A binder for this site on an ArsR family transcriptional regulator from Promicromonosporaceae faces a mixed surface. Aromatic rings and small nonpolar side chains lie among charges of both signs, so the binder has to cover the greasy patches while leaving each charge with a partner or with water.

The target sequence is MTTSPDDFRLTPEAVKVLAHPLRSRLLGTLRRGGPATATSLATTLSTNSGATSYHLRKLESVGLVTDTGEGTGKQRLWRAATSSHSWAPSELSADEDAATALSWLQRDYLRLFSTEFGHWLDVAEAWPSEWQDAAGLGDTWLSLNAVQLVALRADLDQLFERYETAGGGPGAVRVAVWQAAFPLEMDDIPGADNDAGTDDDPDSKDGPDTGTDAEDQP

The starting minibinder, 91 residues long, is GKKRIRGEARLHKWWFEDDIEDIDVDGLNGEFDKEARAANIRFTALLKIIVEKGRKMTNEEILDILNEIEPMVEKYTPQYLSLFKEFKALV

A model of the two together, with the target as the first chain:
Amino acid sequence: MTTSPDDFRLTPEAVKVLAHPLRSRLLGTLRRGGPATATSLATTLSTNSGATSYHLRKLESVGLVTDTGEGTGKQRLWRAATSSHSWAPSELSADEDAATALSWLQRDYLRLFSTEFGHWLDVAEAWPSEWQDAAGLGDTWLSLNAVQLVALRADLDQLFERYETAGGGPGAVRVAVWQAAFPLEMDDIPGADNDAGTDDDPDSKDGPDTGTDAEDQP
Amino acid sequence: GKKRIRGEARLHKWWFEDDIEDIDVDGLNGEFDKEARAANIRFTALLKIIVEKGRKMTNEEILDILNEIEPMVEKYTPQYLSLFKEFKALV
């Protein structure tokens, strides 16, 4: 996840709250559309305003959304507290519930990407050809160590910040850019024997971990 | 082993508890739906078995529990049914 000055670093408490299907969508909707009432959000997400108000207060309790104070009478106007959020798995791994929540949240983002890019593929032929050619999907395979991968991701963050500042103007539309970088030979785990204190004989390996393992281990 | 399965059970338990506990938000349902509350109790107890004992359960035992739960998800929280089916597929 990209880090910026207006970024919320997920705590164990916040990730456990955010890892809920409606709460994840509420935060995303507020970030994309700006401040909104529970009633408006409920309509957007095809749910009821009472459930929406409850989940907004849960998000507020961990600092992910804020009541702007600009609502009228019965209607609070909510906004996302920050423009983005980020995490380091290692900061969450000691709390097994937070690690579980993070794992689910990342899979929820994969579902969201699949849905949104799939929708673009369904409608793209109605757009001007210059947009069809500019939008796209691609992959690149690189040989990197972890330090080099960190540097690559930092460079990508700087590139995105440059376009955030320099973008806009006539004809501009909102563009989603997704990125994911991960090892390909996933069975070739660096240092596996050094971290193999799987001690109470876990099911071989839970993956990341969680050396991890955690609640399944003594 | 069963770490991810137990984690998913915990998440679905939390979500169901959250959604059922706040059914009476608008005050028009001053009496909680007694059937929904009984389902919440049963739902929660069944998922708690997986959370607490899943390391020692066979996949068949876990699936038997999830198959009992699925109709409750469909009836009371149908918006989560596809996510629940993804959870079952882990088993």

All structures and outcomes here come from computational prediction, and none from an assay.

At the start, helix 1 of the binder supplies most of the interface, while helix 4 reaches target Pro21 and Arg111. Each trial mutates the parent, meaning the best binder so far, and is compared with it.

Trial 1, L83W, is predicted to be neutral. In helix 4, Leu83 lies against target Pro21 and Arg111. Tryptophan keeps the proline but trades the arginine for target Trp104, the binder shifts, and its Tyr80 meets target His20. The exchange appears to be even, and leucine stays.

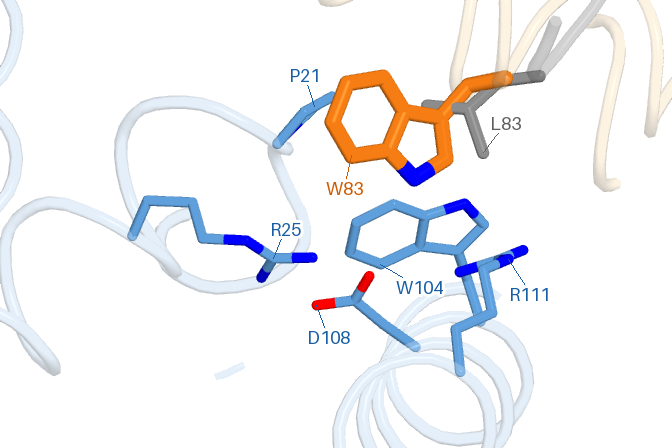
L83W near target Pro21, Trp104 and Arg111, with the old side chain gray, the new one orange and target residues blue. Here and below, any dashes link polar atoms that lie close in one sampled model; the text follows the consensus of the predictions, so the two can differ.

Trial 2 combines L11A and D19N, and the predicted effect is strongly deleterious. In the parent, Leu11 rests on target Thr100 and Trp104, and Asp19 hydrogen-bonds to target His55. The variant cannot be placed reliably on the target. Lost nonpolar surface, lost charge or both could be responsible.

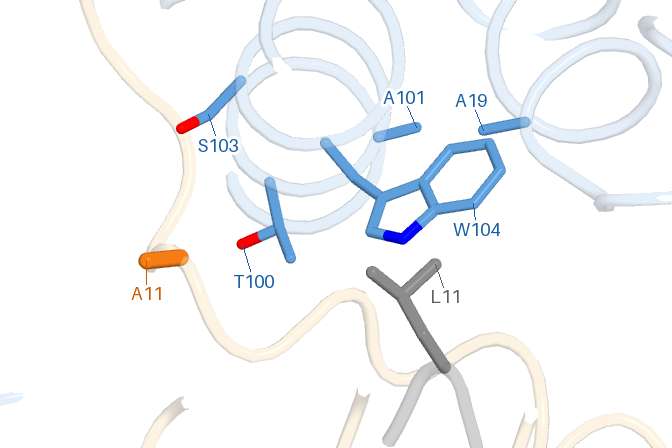
L11A, overlaid on the parent's pose, near target Thr100 and Trp104.

In trial 3, D19E with V51K is predicted to be strongly deleterious, leaving the binding mode uncertain. Glutamate keeps the charge facing target His55 but extends its reach. Binder Val51, in helix 2, has no lasting target contact, so lysine there might disturb the binder's own fold. Neither mutation is tested alone.

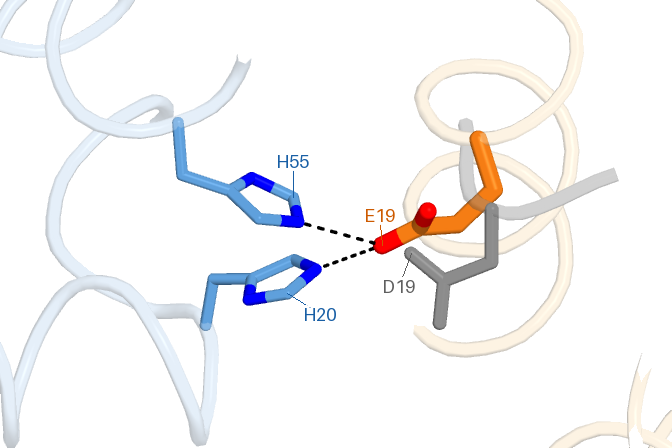
D19E beside target His20 and His55.

Trial 4, R10K, is predicted to be strongly beneficial. Both arginine and lysine form a salt bridge from helix 1 to target Asp97. Elsewhere, binder Glu21 gains packing and a hydrogen bond with target Tyr54, while Trp15 loses its packing against target Ala19 and Asp19 its bond to target His55. Lysine's more compact charged group may let the helix settle differently, though the contacts do not explain so large a gain. This variant becomes the parent.

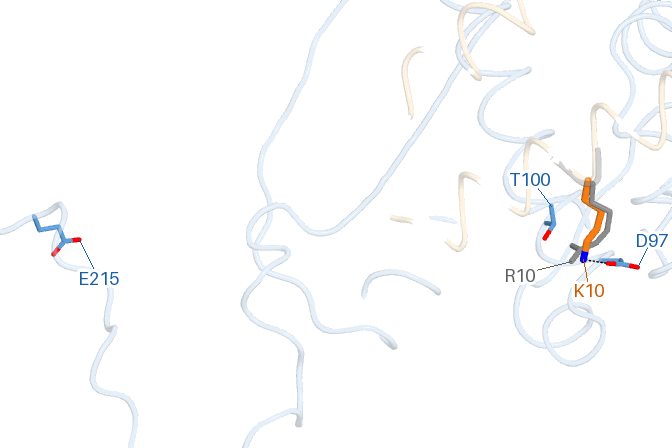
R10K near target Asp97 and Thr100.

For trial 5, W14K with W15L, the prediction is strongly deleterious. The parent's Trp14 lies against target Asp97. Its Trp15 nestles among target His20, Pro21 and Trp104 and hydrogen-bonds to the backbone of target Ala19, a bond that a leucine side chain cannot make. No dependable complex emerges, plausibly because helix 1 loses both broad rings at once.

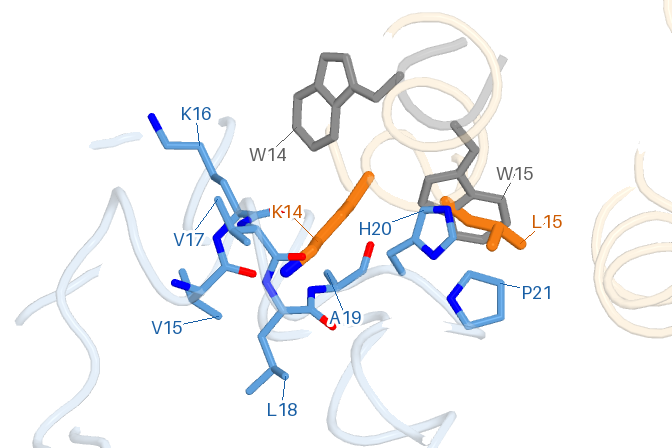
W14K and W15L, overlaid on the parent's pose, near target Ala19, His20 and Pro21.

Trial 6 pairs L11V with D22K and is predicted to be beneficial. Valine gives up target Thr100 but keeps Trp104, and binder Trp14, a helical turn away, now reaches target Ala101. Lys22 retains the aspartate's contact with target Tyr54 and adds Ala51, probably through its longer hydrocarbon stem. This trial alone cannot divide the credit, and both mutations pass into the parent.

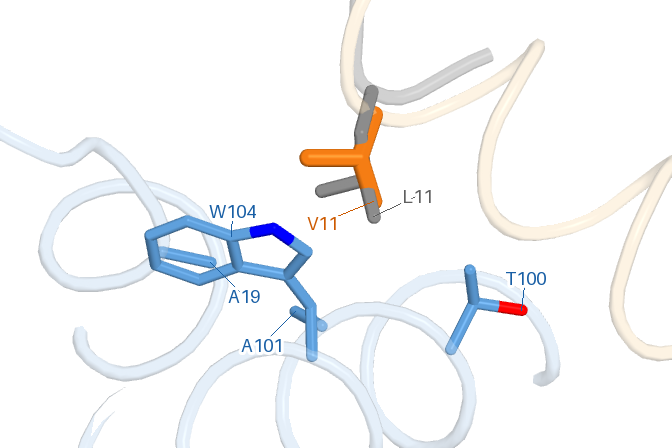
L11V near target Thr100, Ala101 and Trp104.

Together, R4W and L83Q in trial 7 are predicted to be deleterious. Binder Arg4 touches target Arg107 despite their like charges, and tryptophan removes the contact along with the repulsion. Gln83 keeps target Pro21 but loses leucine's contact with Arg111. Reduced packing at either position could account for the decline.

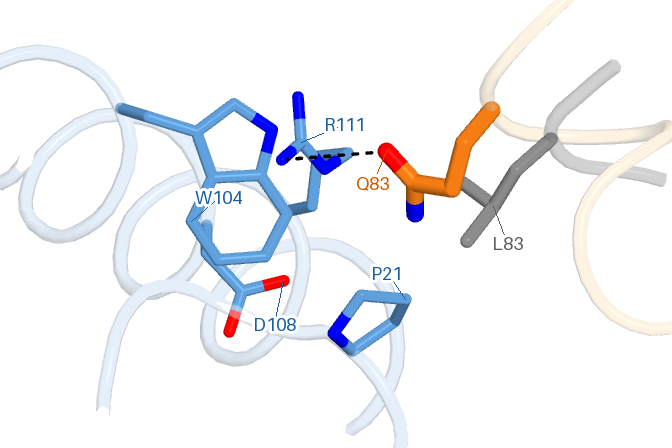
L83Q near target Pro21 and Arg111.

Trial 8 makes the single mutation D18I, predicted to be strongly deleterious. From helix 1, Asp18 forms salt bridges with target Arg23 and Lys58, and meets target Tyr54 through packing and a backbone hydrogen bond. The variant has no well-defined placement. Isoleucine presumably leaves those positive charges facing hydrocarbon where they had a carboxylate.

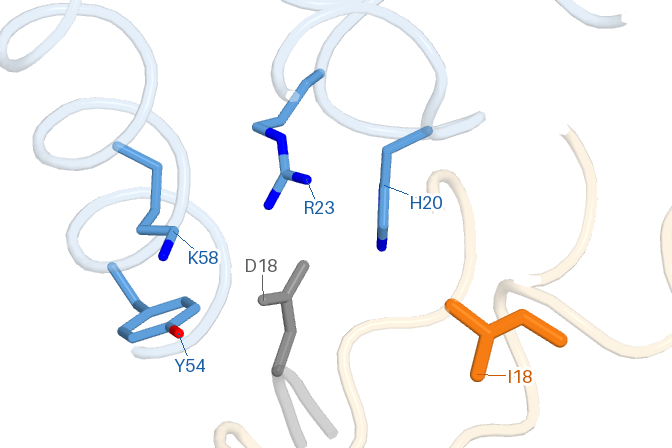
D18I, overlaid on the parent's pose, near target Arg23, Tyr54 and Lys58.

K22S, in trial 9, has a neutral predicted effect. Serine still touches target Tyr54 but falls short of Ala51, and binder Glu21 loses its salt bridge to target Lys58. A positive charge at position 22 therefore seems unnecessary, although the parent keeps its lysine.

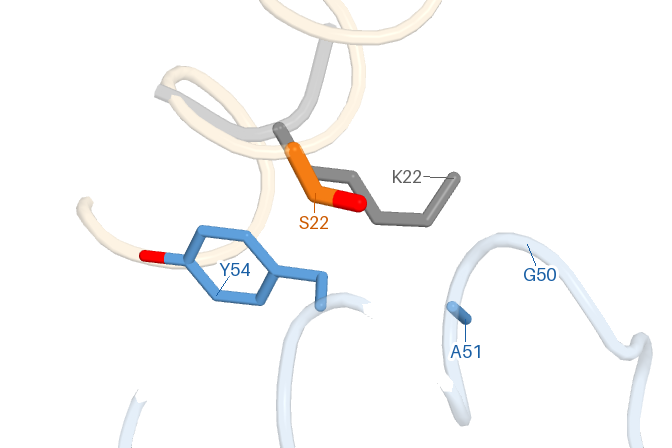
K22S near target Ala51 and Tyr54.

Trial 10 joins V11L to E86D and is predicted to be strongly deleterious. Leu11 regains target Thr100, while binder Trp14 loses target Ala101. In helix 4, the shorter Asp86 no longer makes the glutamate's salt bridge to target Arg111. The binder also moves, bringing its Lys22 against target Gly50. Either mutation could contribute to the loss.

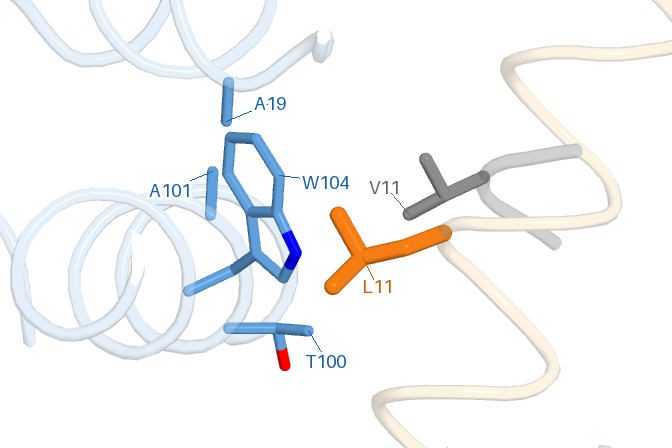
V11L in the double mutant, near target Thr100, Ala101 and Trp104.

Trial 11 tests V11L alone, and the prediction is again strongly deleterious. As before, leucine adds target Thr100 to its contact with Trp104, and binder Trp14 parts from target Ala101. The larger side chain may hold the neighboring ring off the surface, so an added contact need not be a gain. E86D is thus not needed to explain trial 10, and valine probably drives the gain in trial 6.

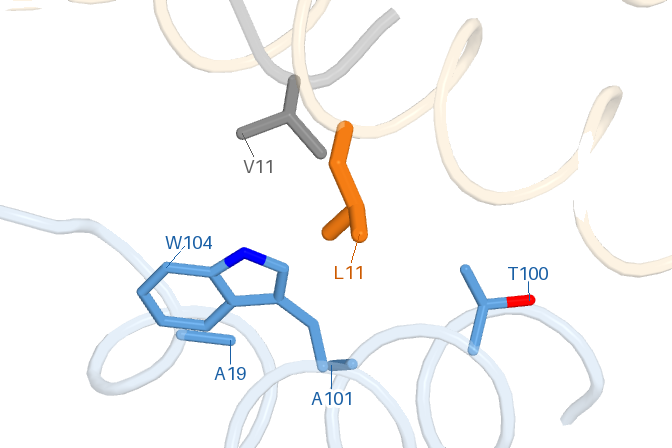
V11L alone, near target Thr100, Ala101 and Trp104.

In trial 12, E8N with W14K is predicted to be strongly deleterious. Binder Glu8 only grazes target Trp104, and asparagine makes no consistent contact. Trp14 covers target Asp97, Thr100 and Ala101, whereas lysine lies against target Lys16 instead. The binder shifts, and its Asp18 loses the salt bridge to target Lys58. Removing the ring is the likelier cause, though it is not isolated.

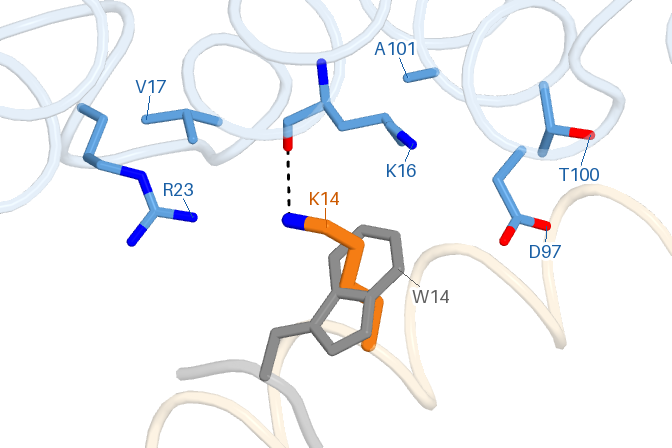
W14K near target Lys16, Asp97, Thr100 and Ala101.

Trial 13, V11L with W15L, also draws a strongly deleterious prediction. Both positions meet target Trp104 in the parent, and the variant finds no reliable arrangement on the target. Because V11L is costly by itself, the price of losing Trp15 cannot be read from this pair.

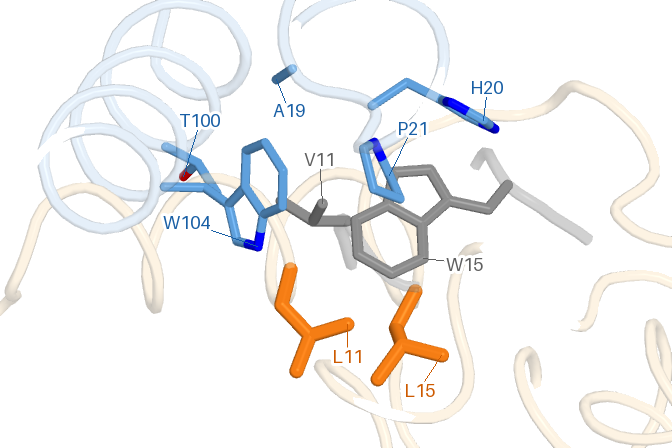
V11L and W15L, overlaid on the parent's pose, near target Ala19, Pro21 and Trp104.

W15N and E86V, in trial 14, are predicted to be strongly deleterious. The modelled complex is too uncertain to show new contacts. Asparagine can donate a hydrogen bond but lacks tryptophan's broad face for target His20, Pro21 and Trp104, and valine has no charge to offer target Arg111. Every variant lacking Trp15 fares badly, but each carries a second mutation.

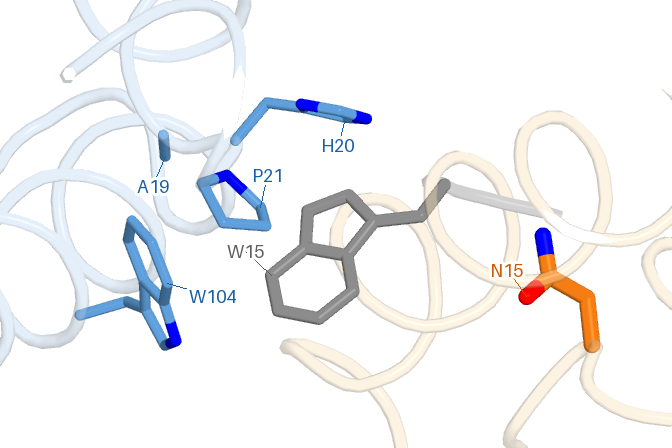
W15N, overlaid on the parent's pose, near target His20, Pro21 and Trp104.

Trial 15 introduces E21L and K22F, with a strongly deleterious predicted effect and no settled binding mode. Leucine cannot reproduce Glu21's hydrogen bond to target Tyr54 or its salt bridge to target Lys58. Phenylalanine may also be too bulky and rigid where Lys22 lies along target Ala51 and Tyr54. The two effects are not separated.

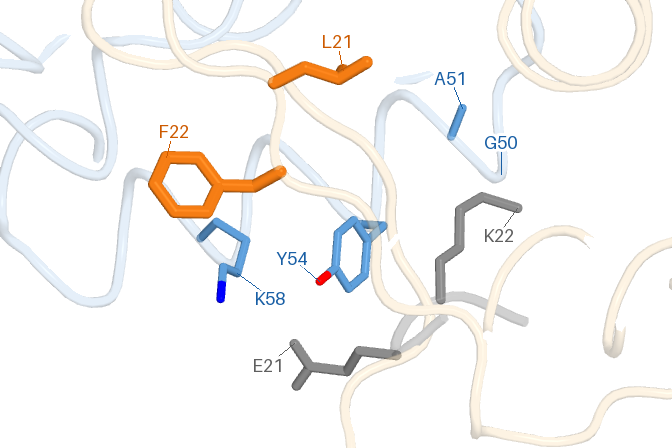
E21L and K22F, overlaid on the parent's pose, near target Ala51, Tyr54 and Lys58.

Trial 16 introduces K22M and D26L, a pair predicted to be beneficial. Methionine, flexible like lysine but uncharged, keeps the contacts with target Ala51 and Tyr54. Asp26 has no regular partner on the target, whereas Leu26 settles against target Gly50 as the binder shifts. Helix 1 may now cover this patch of small residues with better-suited nonpolar surface, though neither mutation can be credited alone. Both are kept.

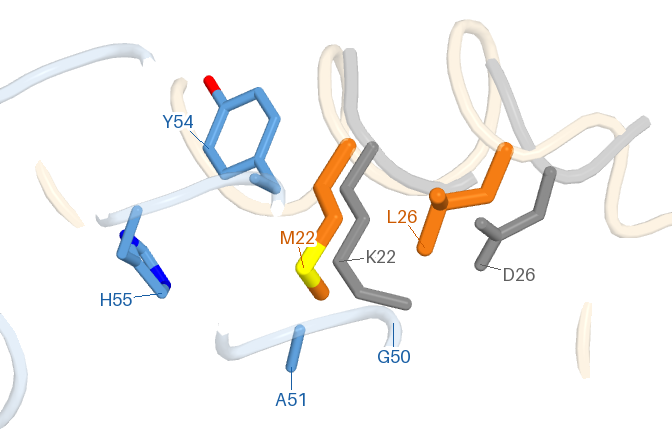
K22M and D26L near target Gly50, Ala51 and Tyr54.

The best design overall carries R10K, L11V, D22M and D26L, and its confidently modelled interface is predicted to be far better than that of the start.

Its sequence is GKKRIRGEAKVHKWWFEDDIEMIDVLGLNGEFDKEARAANIRFTALLKIIVEKGRKMTNEEILDILNEIEPMVEKYTPQYLSLFKEFKALV

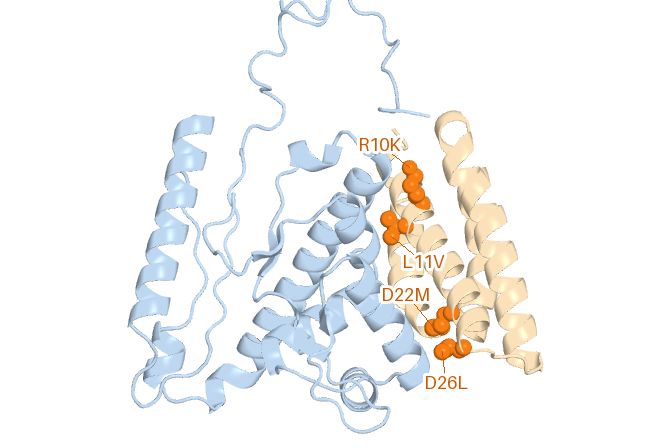
The final complex, with the target pale blue, the binder pale orange and side chains that differ from the start as orange spheres.

The predictions favor a binder whose helix 1 matches this surface patch by patch. The clearest evidence, from single mutations, supports lysine over arginine at position 10 opposite target Asp97, valine over leucine at 11 against target Trp104, and aspartate at 18 between target Arg23 and Lys58. Paired mutations suggest keeping the rings of Trp14 and Trp15, keeping Glu21 beside target Tyr54 and Lys58, and placing methionine at 22 and leucine at 26 over the target's Gly50 and Ala51 patch. In helix 4, position 83 accepts leucine or tryptophan against target Pro21, while Glu86 has the length to reach target Arg111. The predictions disfavor leucine at 11 and a hydrophobic replacement for Asp18, and, less directly, stripping away the helix 1 tryptophans or the carboxylates at 21 and 86.